# Fitting a nanobody to a DUF2442 protein

The binder covers a surface of β-strands and a C-terminal loop on a bacterial DUF2442 domain-containing protein, where hydrophobic side chains lie beside glutamates and lysines. All structures and binding effects described here come from computation, not from laboratory measurement.

Target sequence: MKYPRINYIEILENYKIFVIFNNGQIKIYSVSNLLNEKPFTAFRDKNLFLNAKKEQNGYGIIWNDEIDISEYEIWKNGKNIINLKNL

Starting nanobody: DVQLVESGGGLVQPGGSLRLSCAASGRTSSIAIIGWFRQAPGKAREFVVAIVITRGNSDAVSLEGRFTISRDNAKNTVYLQINSLRPEDTAVYYCASLTIDEDDDPDGPDVDPYWGQGTLVTVSS

Here is the predicted structure of the unmutated complex.
Amino acid sequence: MKYPRINYIEILENYKIFVIFNNGQIKIYSVSNLLNEKPFTAFRDKNLFLNAKKEQNGYGIIWNDEIDISEYEIWKNGKNIINLKNL
Amino acid sequence: DVQLVESGGGLVQPGGSLRLSCAASGRTSSIAIIGWFRQAPGKAREFVVAIVITRGNSDAVSLEGRFTISRDNAKNTVYLQINSLRPEDTAVYYCASLTIDEDDDPDGPDVDPYWGQGTLVTVSS
Repeated sequence: MKYPRINYIEILENYKIFVIFNNGQIKIYSVSNLLNEKPFTAFRDKNLFLNAKKEQNGYGIIWNDEIDISEYEIWKNGKNIINLKNL
Repeated sequence: DVQLVESGGGLVQPGGSLRLSCAASGRTSSIAIIGWFRQAPGKAREFVVAIVITRGNSDAVSLEGRFTISRDNAKNTVYLQINSLRPEDTAVYYCASLTIDEDDDPDGPDVDPYWGQGTLVTVSS
């Protein structure tokens, strides 16, 4: 099954990530519950967390060679906010 | 309350260009999305393009290259540039403001959409 790709990301306060998918769905994904699990313990350095980048083709969010989060994880476990195409 | 006023609609020929304006007034939040939508006669309203506005940044979210969105921060106005107009672009164009008030609300962030009244674009040969 094919999942939507990420079109846009923005880092929010409190370890949250604002994400717009290419199908218009907006989600907010929190990494707060991951902060005690490797490799995500590195996010206690806020400068590292803030340096997130969308993978060029929208297949994930990348912080470095050891830390990324897939578009699938964000799609399945992100909180639904609104879909721009259903307005 | 947020108020949105669209302007710039009118009659244009195919292949032409048009610039629509959306003037916003009222409260803003930490994340705002201003989007353009359109509704052709007898059809459902559809998403055209949006711009995401955060506390120091704004970035466009575009699905099609003929539509360009931009913002004038000093005037709190968002513009939609439509190029290479086609008869099927005939529609009422609406701007909408979505504010996402992210706080520690246990029910999650609030989304609070506001709509303008629309501006008519007619493309005819």

Numbering is sequential along each chain, and every change is in the binder. Initially, I31 in the CDR1 loop rests on target L12 and F18, CDR2 meets target Y8 and E10, and CDR3 reaches from target L12 to L87. Framework residues F37, F47 and W115 cover the target's tail. This design is the first running best.

## 1. What does N57->K + G108->D do?

Predicted binding is essentially unchanged. In CDR2, K57 forms a salt bridge with target E10 where asparagine has no stable contact, while CDR3 position 108 only grazes target K79 either way. The new charge pair brings no net gain, and neither change is kept.

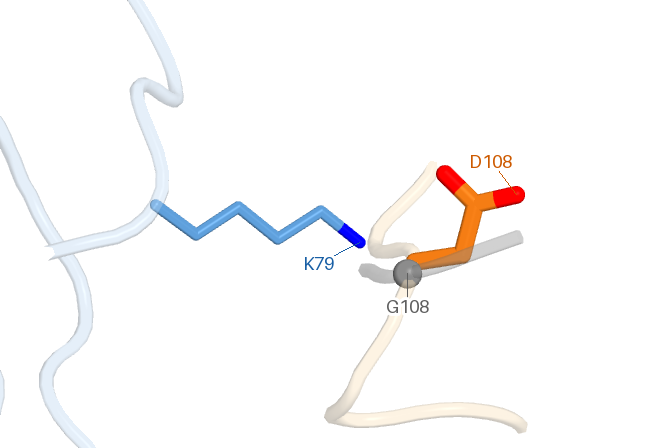
G108->D near target K79, with the old side chain gray, the new one orange and target residues blue. The close-ups each come from a single predicted structure, whose polar contacts are dashed; a bond that most other predictions lack is treated as absent in the text.

## 2. How does L98->A + D107->G fare?

The modelled interface deteriorates, and the variant is dropped. In CDR3, L98 rests on target L87, whereas the shorter alanine only brushes target I81 and I82. The pose shifts, and binder I31 leaves target L12 and F18. Lost packing may be responsible, though glycine could loosen the loop even without a contact at 107.

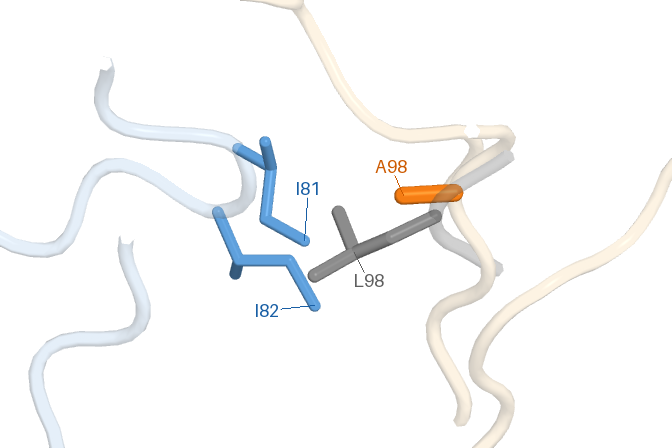
L98->A near target I81 and I82, with the old binder laid onto the new pose.

## 3. What follows from D59->Q + P109->F?

Predicted binding stays about level, so the running best stands. In CDR2, Q59 retains the contact with target Y8 and removes a negative charge near target E10. In CDR3, F109 adds target K16 and I28 to proline's contact with I81. These seemingly helpful contacts do not explain the flat result.

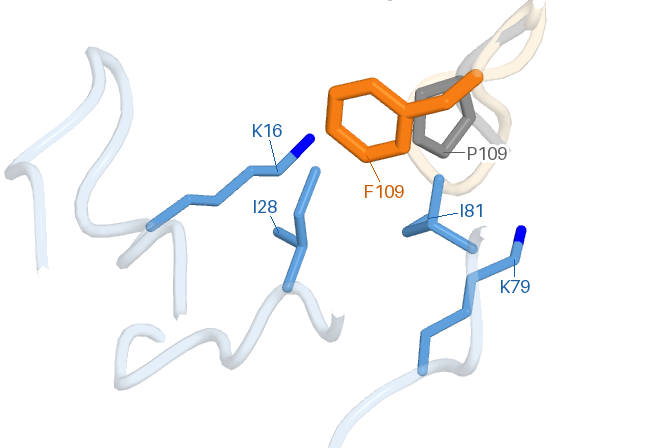
P109->F with target K16, I28, K79 and I81.

## 4. Does G108->Y make a difference?

The modelled interface is much the same, and glycine stays. Despite its size, tyrosine only skims target K79, as glycine does, suggesting that the ring finds little to lie against.

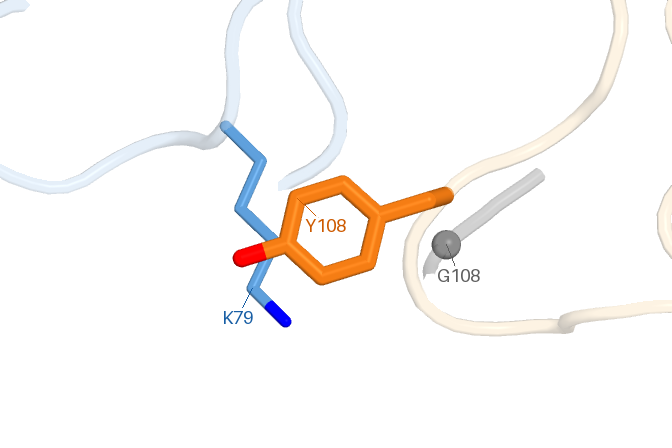
G108->Y beside target K79.

## 5. What happens with I33->E + D59->L?

Predicted binding is greatly reduced, and the variant is discarded. Beforehand, I33 in CDR1 lightly touches target F18 and I26, and D59 lies on target Y8. The variant cannot be placed reliably, so its contacts are unknown. A charge beside hydrophobic residues could be costly, but neither change is isolated.

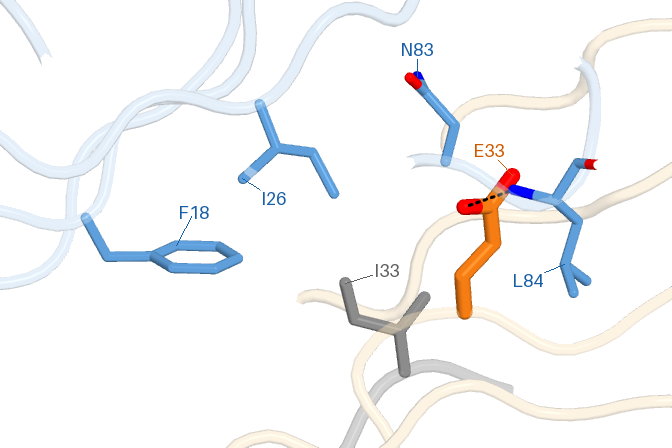
I33->E with target F18, I26, N83 and L84.

## 6. How does D59->E + E102->V compare?

Predicted binding is about unchanged, and neither change carries forward. E59 still meets target Y8. In CDR3, valine keeps the contact of E102 with target L12 and adds target I28, a reasonable hydrophobic match with no evident advantage.

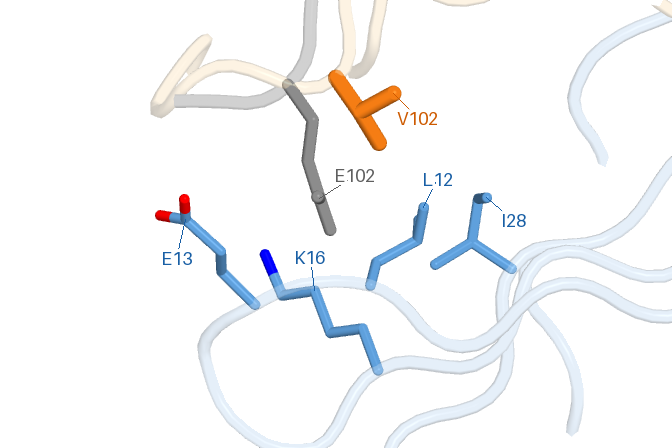
E102->V with target L12, E13, K16 and I28.

## 7. What comes of T54->H + D59->M?

The modelled interface holds roughly steady, leaving the running best in place. In CDR2, histidine adds a hydrogen bond to threonine's packing against target E10, and M59 stays on target Y8. Other hydrogen bonds appear, but binder I31 and I100 lose packing, so gains and losses may cancel.

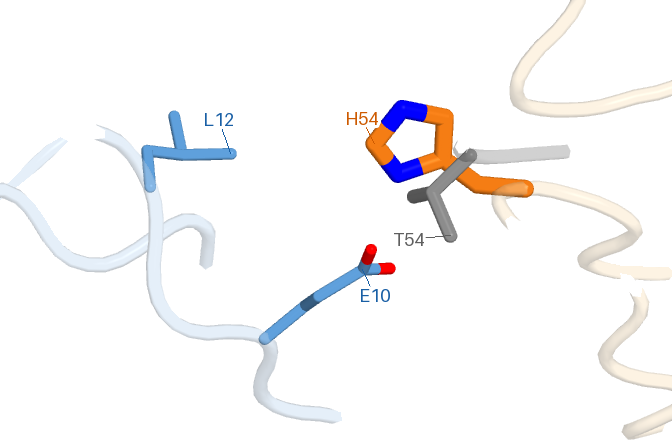
T54->H beside target E10 and L12.

## 8. What does P109->V + P113->I do?

Predicted binding is improved, making this variant the running best. Both changes are in CDR3. V109 retains target I81 and adds I28, while I113 reaches target I82 where proline has no stable contact. Binder G108 also gains a backbone hydrogen bond to target K16. Branched hydrophobic side chains plausibly suit these isoleucines, and removing prolines may let the loop settle, but neither change can take sole credit.

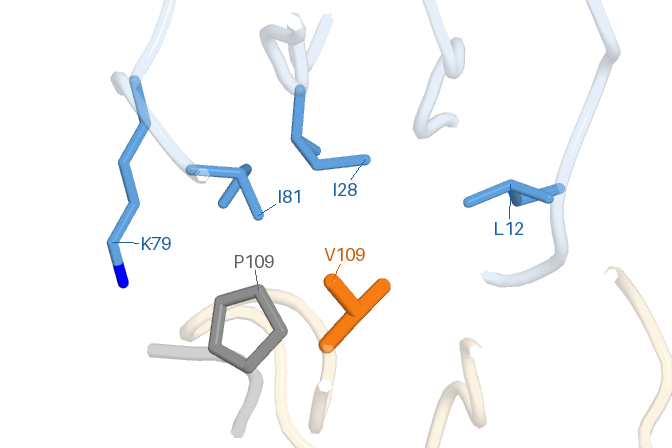
P109->V with target L12, I28, K79 and I81.

## 9. How does I33->Y + V52->Q fare?

The modelled interface deteriorates sharply, and both changes are dropped. In the running best, I33 grazes target F18, I20, I26 and L84, and V52 in CDR2 lies against target Y8. No dependable pose emerges for the variant, so crowding by tyrosine and a poor polar match by glutamine are only possibilities.

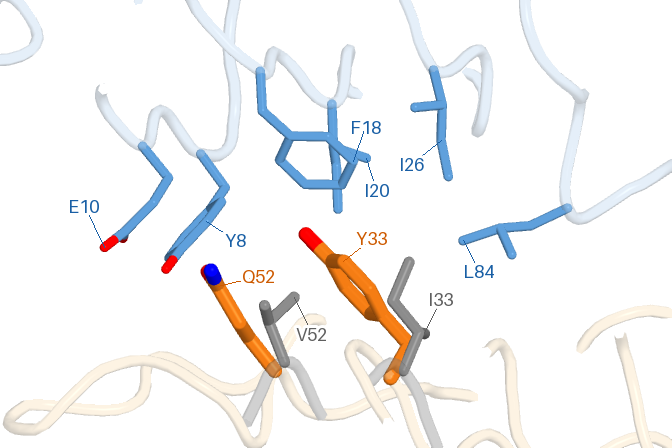
I33->Y + V52->Q laid onto the earlier design's pose, with target Y8, E10, F18, I20, I26 and L84.

## 10. What is the effect of L98->M + D105->S?

Predicted binding hardly moves, and the variant is set aside. Leucine touches target I82, L84 and L87, whereas methionine keeps only I82. In CDR3, position 105 bonds to target K16 through its backbone, which serine also supplies. New bonds from binder D103 to that lysine may offset the lost packing.

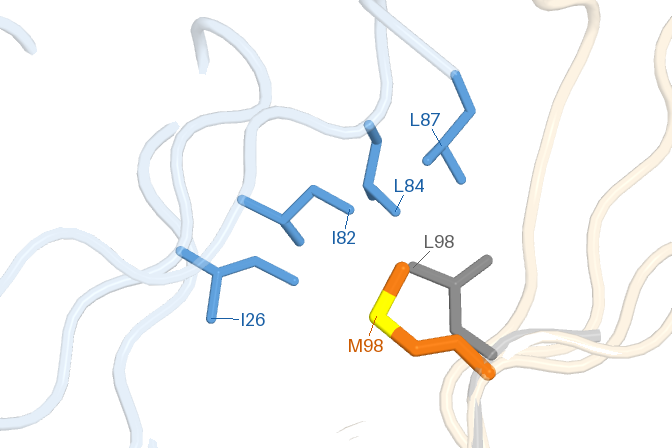
L98->M with target I26, I82, L84 and L87.

## 11. Does D104->E make a difference?

The modelled interface is effectively unchanged, so aspartate stays. Neither residue at this CDR3 position holds a lasting target contact here, and the longer side chain carries the same charge.

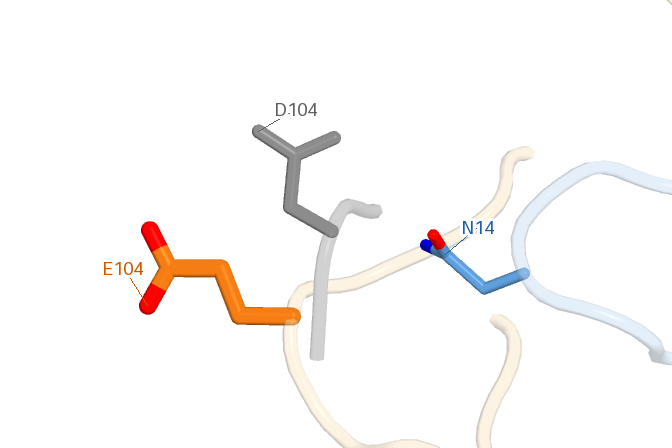
D104->E with target N14.

## 12. What happens with I33->T + D59->E?

Predicted binding is strongly reduced, and the variant is rejected. Of isoleucine's light contacts, the smaller, polar threonine retains only target F18, and binder I31 and L98 lose packing too. E59 remains on target Y8. Its tolerance in variant 6 points suspicion toward position 33.

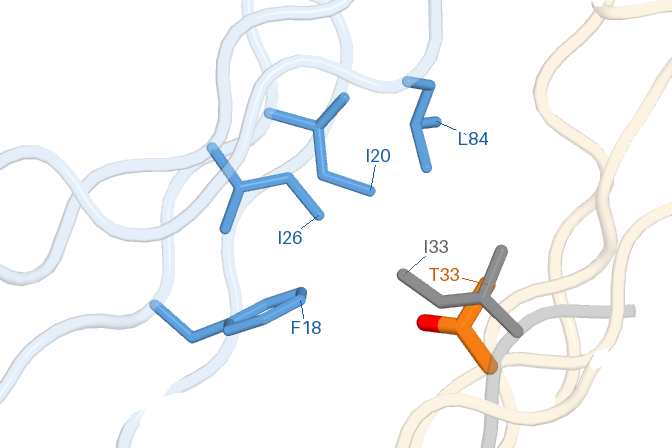
I33->T with target F18, I20, I26 and L84.

## 13. How does E102->I compare?

Predicted binding remains similar, and glutamate is retained. Isoleucine keeps target L12 and adds I28, but its side chain cannot hydrogen-bond to the backbone of target E13. Binder D103 gains backbone hydrogen bonds while G108 loses its own, suggesting an even trade.

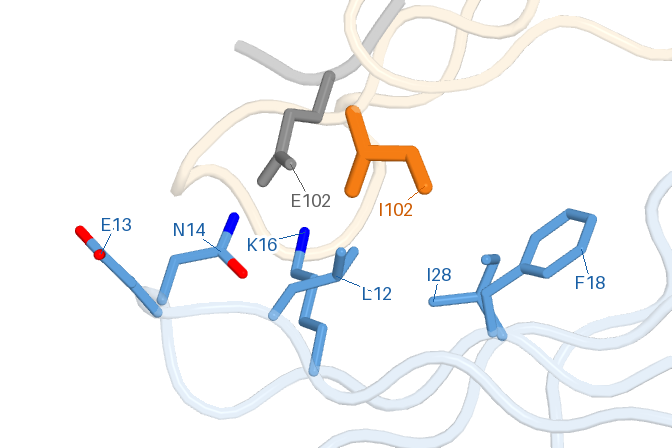
E102->I with target L12, E13, N14, K16, F18 and I28.

## 14. What does I33->T do alone?

The modelled interface deteriorates severely, so isoleucine stays. Threonine brushes target I20 and L84 but no longer F18 or I26, and binder I31 loses target E10 and F18. This change is therefore sufficient for a large loss. Light as its contacts are, I33 may support the shape of CDR1, which would also fit the glutamate and tyrosine results.

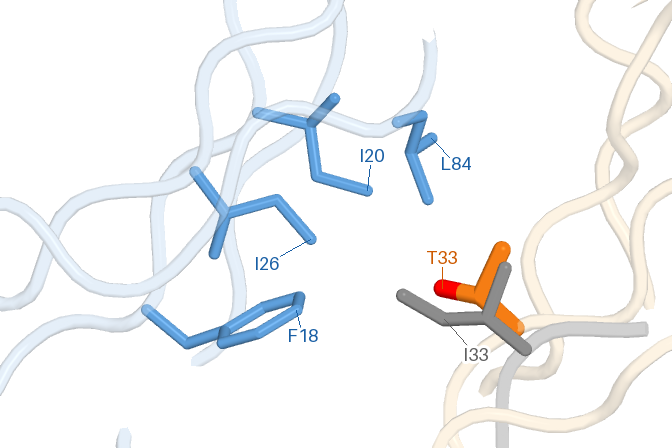
I33->T alone, with target F18, I20, I26 and L84.

## 15. What follows from D59->A + E102->R?

Predicted binding is largely unchanged, and the running best stands. A59 still touches target Y8. R102 keeps target L12 and exchanges target E13 for packing on F18 and a salt bridge with E10. Binder I31 and T54 both lose that glutamate, so arginine may simply replace existing contacts.

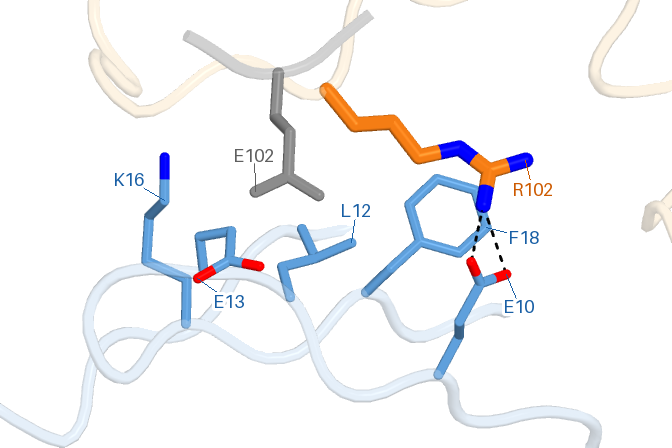
E102->R with target E10, L12, E13, K16 and F18.

## 16. What is the effect of T54->I?

The modelled interface improves, and I54 joins the running best. Threonine meets only target E10, whereas isoleucine also covers target L12 and F18. Nearby, binder V52 gains target F18 and binder D59 hydrogen-bonds to target Y8, although some packing is lost elsewhere. A larger, nonpolar side chain appears to suit this patch.

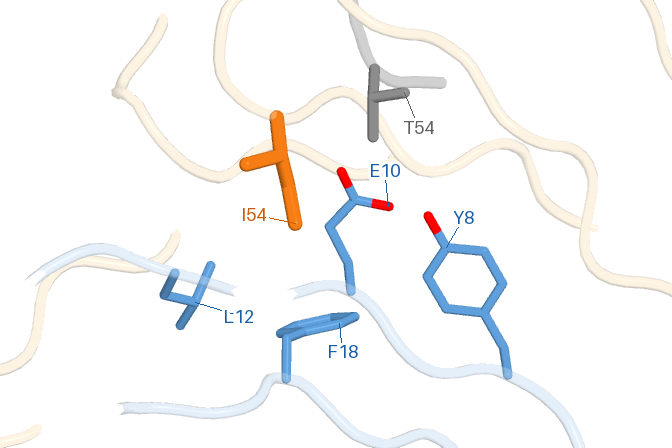
T54->I with target Y8, E10, L12 and F18.

## 17. How does I31->L + I54->L fare?

Predicted binding is reduced, and both isoleucines stay. Each position loses target L12 and F18, leaving L31 without a stable contact and L54 with only target E10. Leucine is similarly hydrophobic but branches farther from the backbone, so shape probably matters at one or both sites.

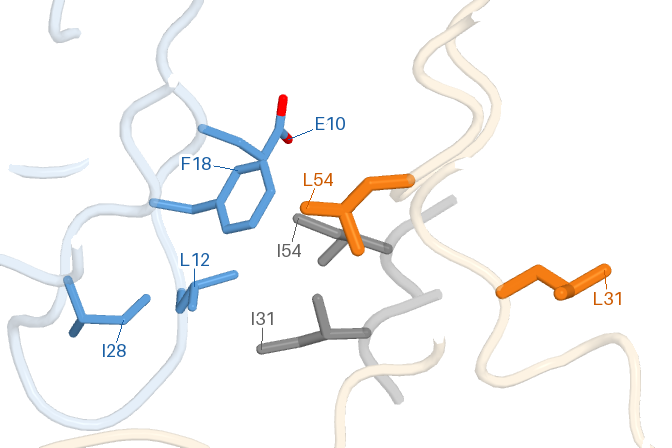
I31->L + I54->L with target E10, L12, F18 and I28.

## 18. What comes of R55->N + N57->K?

Predicted binding is improved, and both CDR2 changes enter the running best. N55 gives up arginine's salt bridge with target E13, while position 57, previously unengaged, forms one with target E10. That same bridge brings no net gain in variant 1, so the benefit may depend on the partner change or on the altered surroundings, including binder I54.

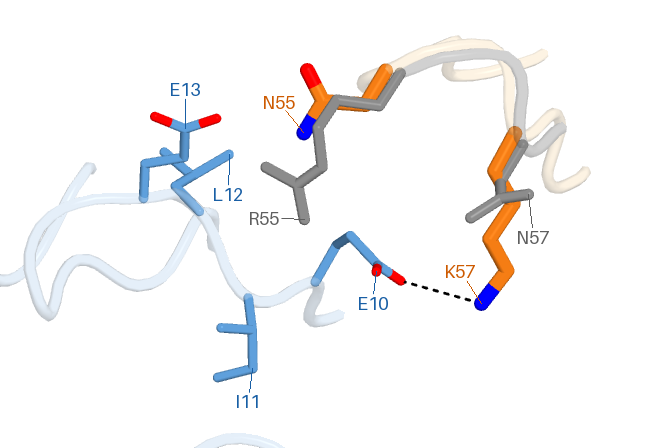
R55->N + N57->K with target E10, I11, L12 and E13.

## 19. Does I113->L make a difference?

The modelled interface deteriorates, and the change is dropped. Both side chains lie against target L87, so the local contact does not explain the loss. Elsewhere, binder S62 and L63 lose target N7, and binder D103 loses its backbone bond to target K79, perhaps reflecting altered seating.

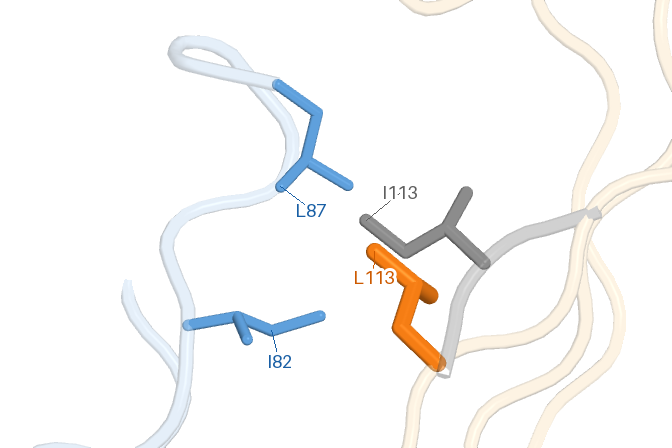
I113->L with target I82 and L87.

## What does this target want from a binder?

The overall best is variant 18, carrying T54->I + R55->N + N57->K + P109->V + P113->I. Its predicted binding is greatly improved over the start, and its interface is modelled with confidence.

Final sequence: DVQLVESGGGLVQPGGSLRLSCAASGRTSSIAIIGWFRQAPGKAREFVVAIVIINGKSDAVSLEGRFTISRDNAKNTVYLQINSLRPEDTAVYYCASLTIDEDDDPDGVDVDIYWGQGTLVTVSS

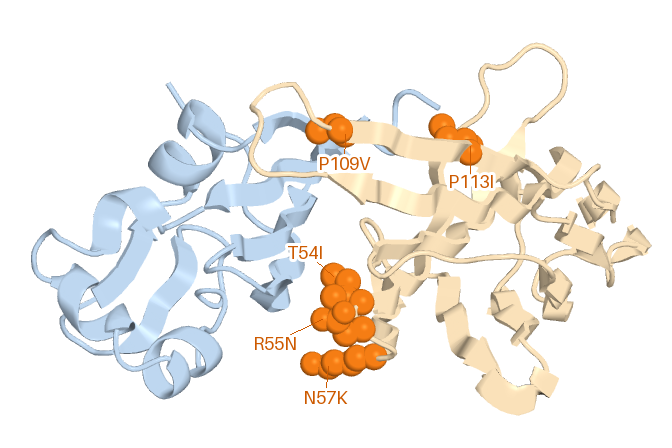
The whole final complex, with the target pale blue, the binder pale orange and side chains that differ from the start as orange spheres.

The predictions favor branched hydrophobic side chains over the target's strands: binder I31, V52 and I54 around target Y8, L12 and F18, and binder L98, I100, V109 and V111 over target I81 and I82. Binder I113 and the framework aromatics F37, F47 and W115 cover the target's tail. Complementary charges accompany this packing, with binder K57 meeting target E10 and an acidic CDR3 meeting target K16 and K79, although binder positions 59, 102 and 108 tolerate varied chemistry.

Above all, the predictions favor keeping binder I33. They also argue against the variants with alanine at 98, leucines at 31 and 54 together, or leucine at 113. An extra salt bridge or hydrogen bond does not reliably improve predicted binding, especially when hydrophobic packing is lost along the way.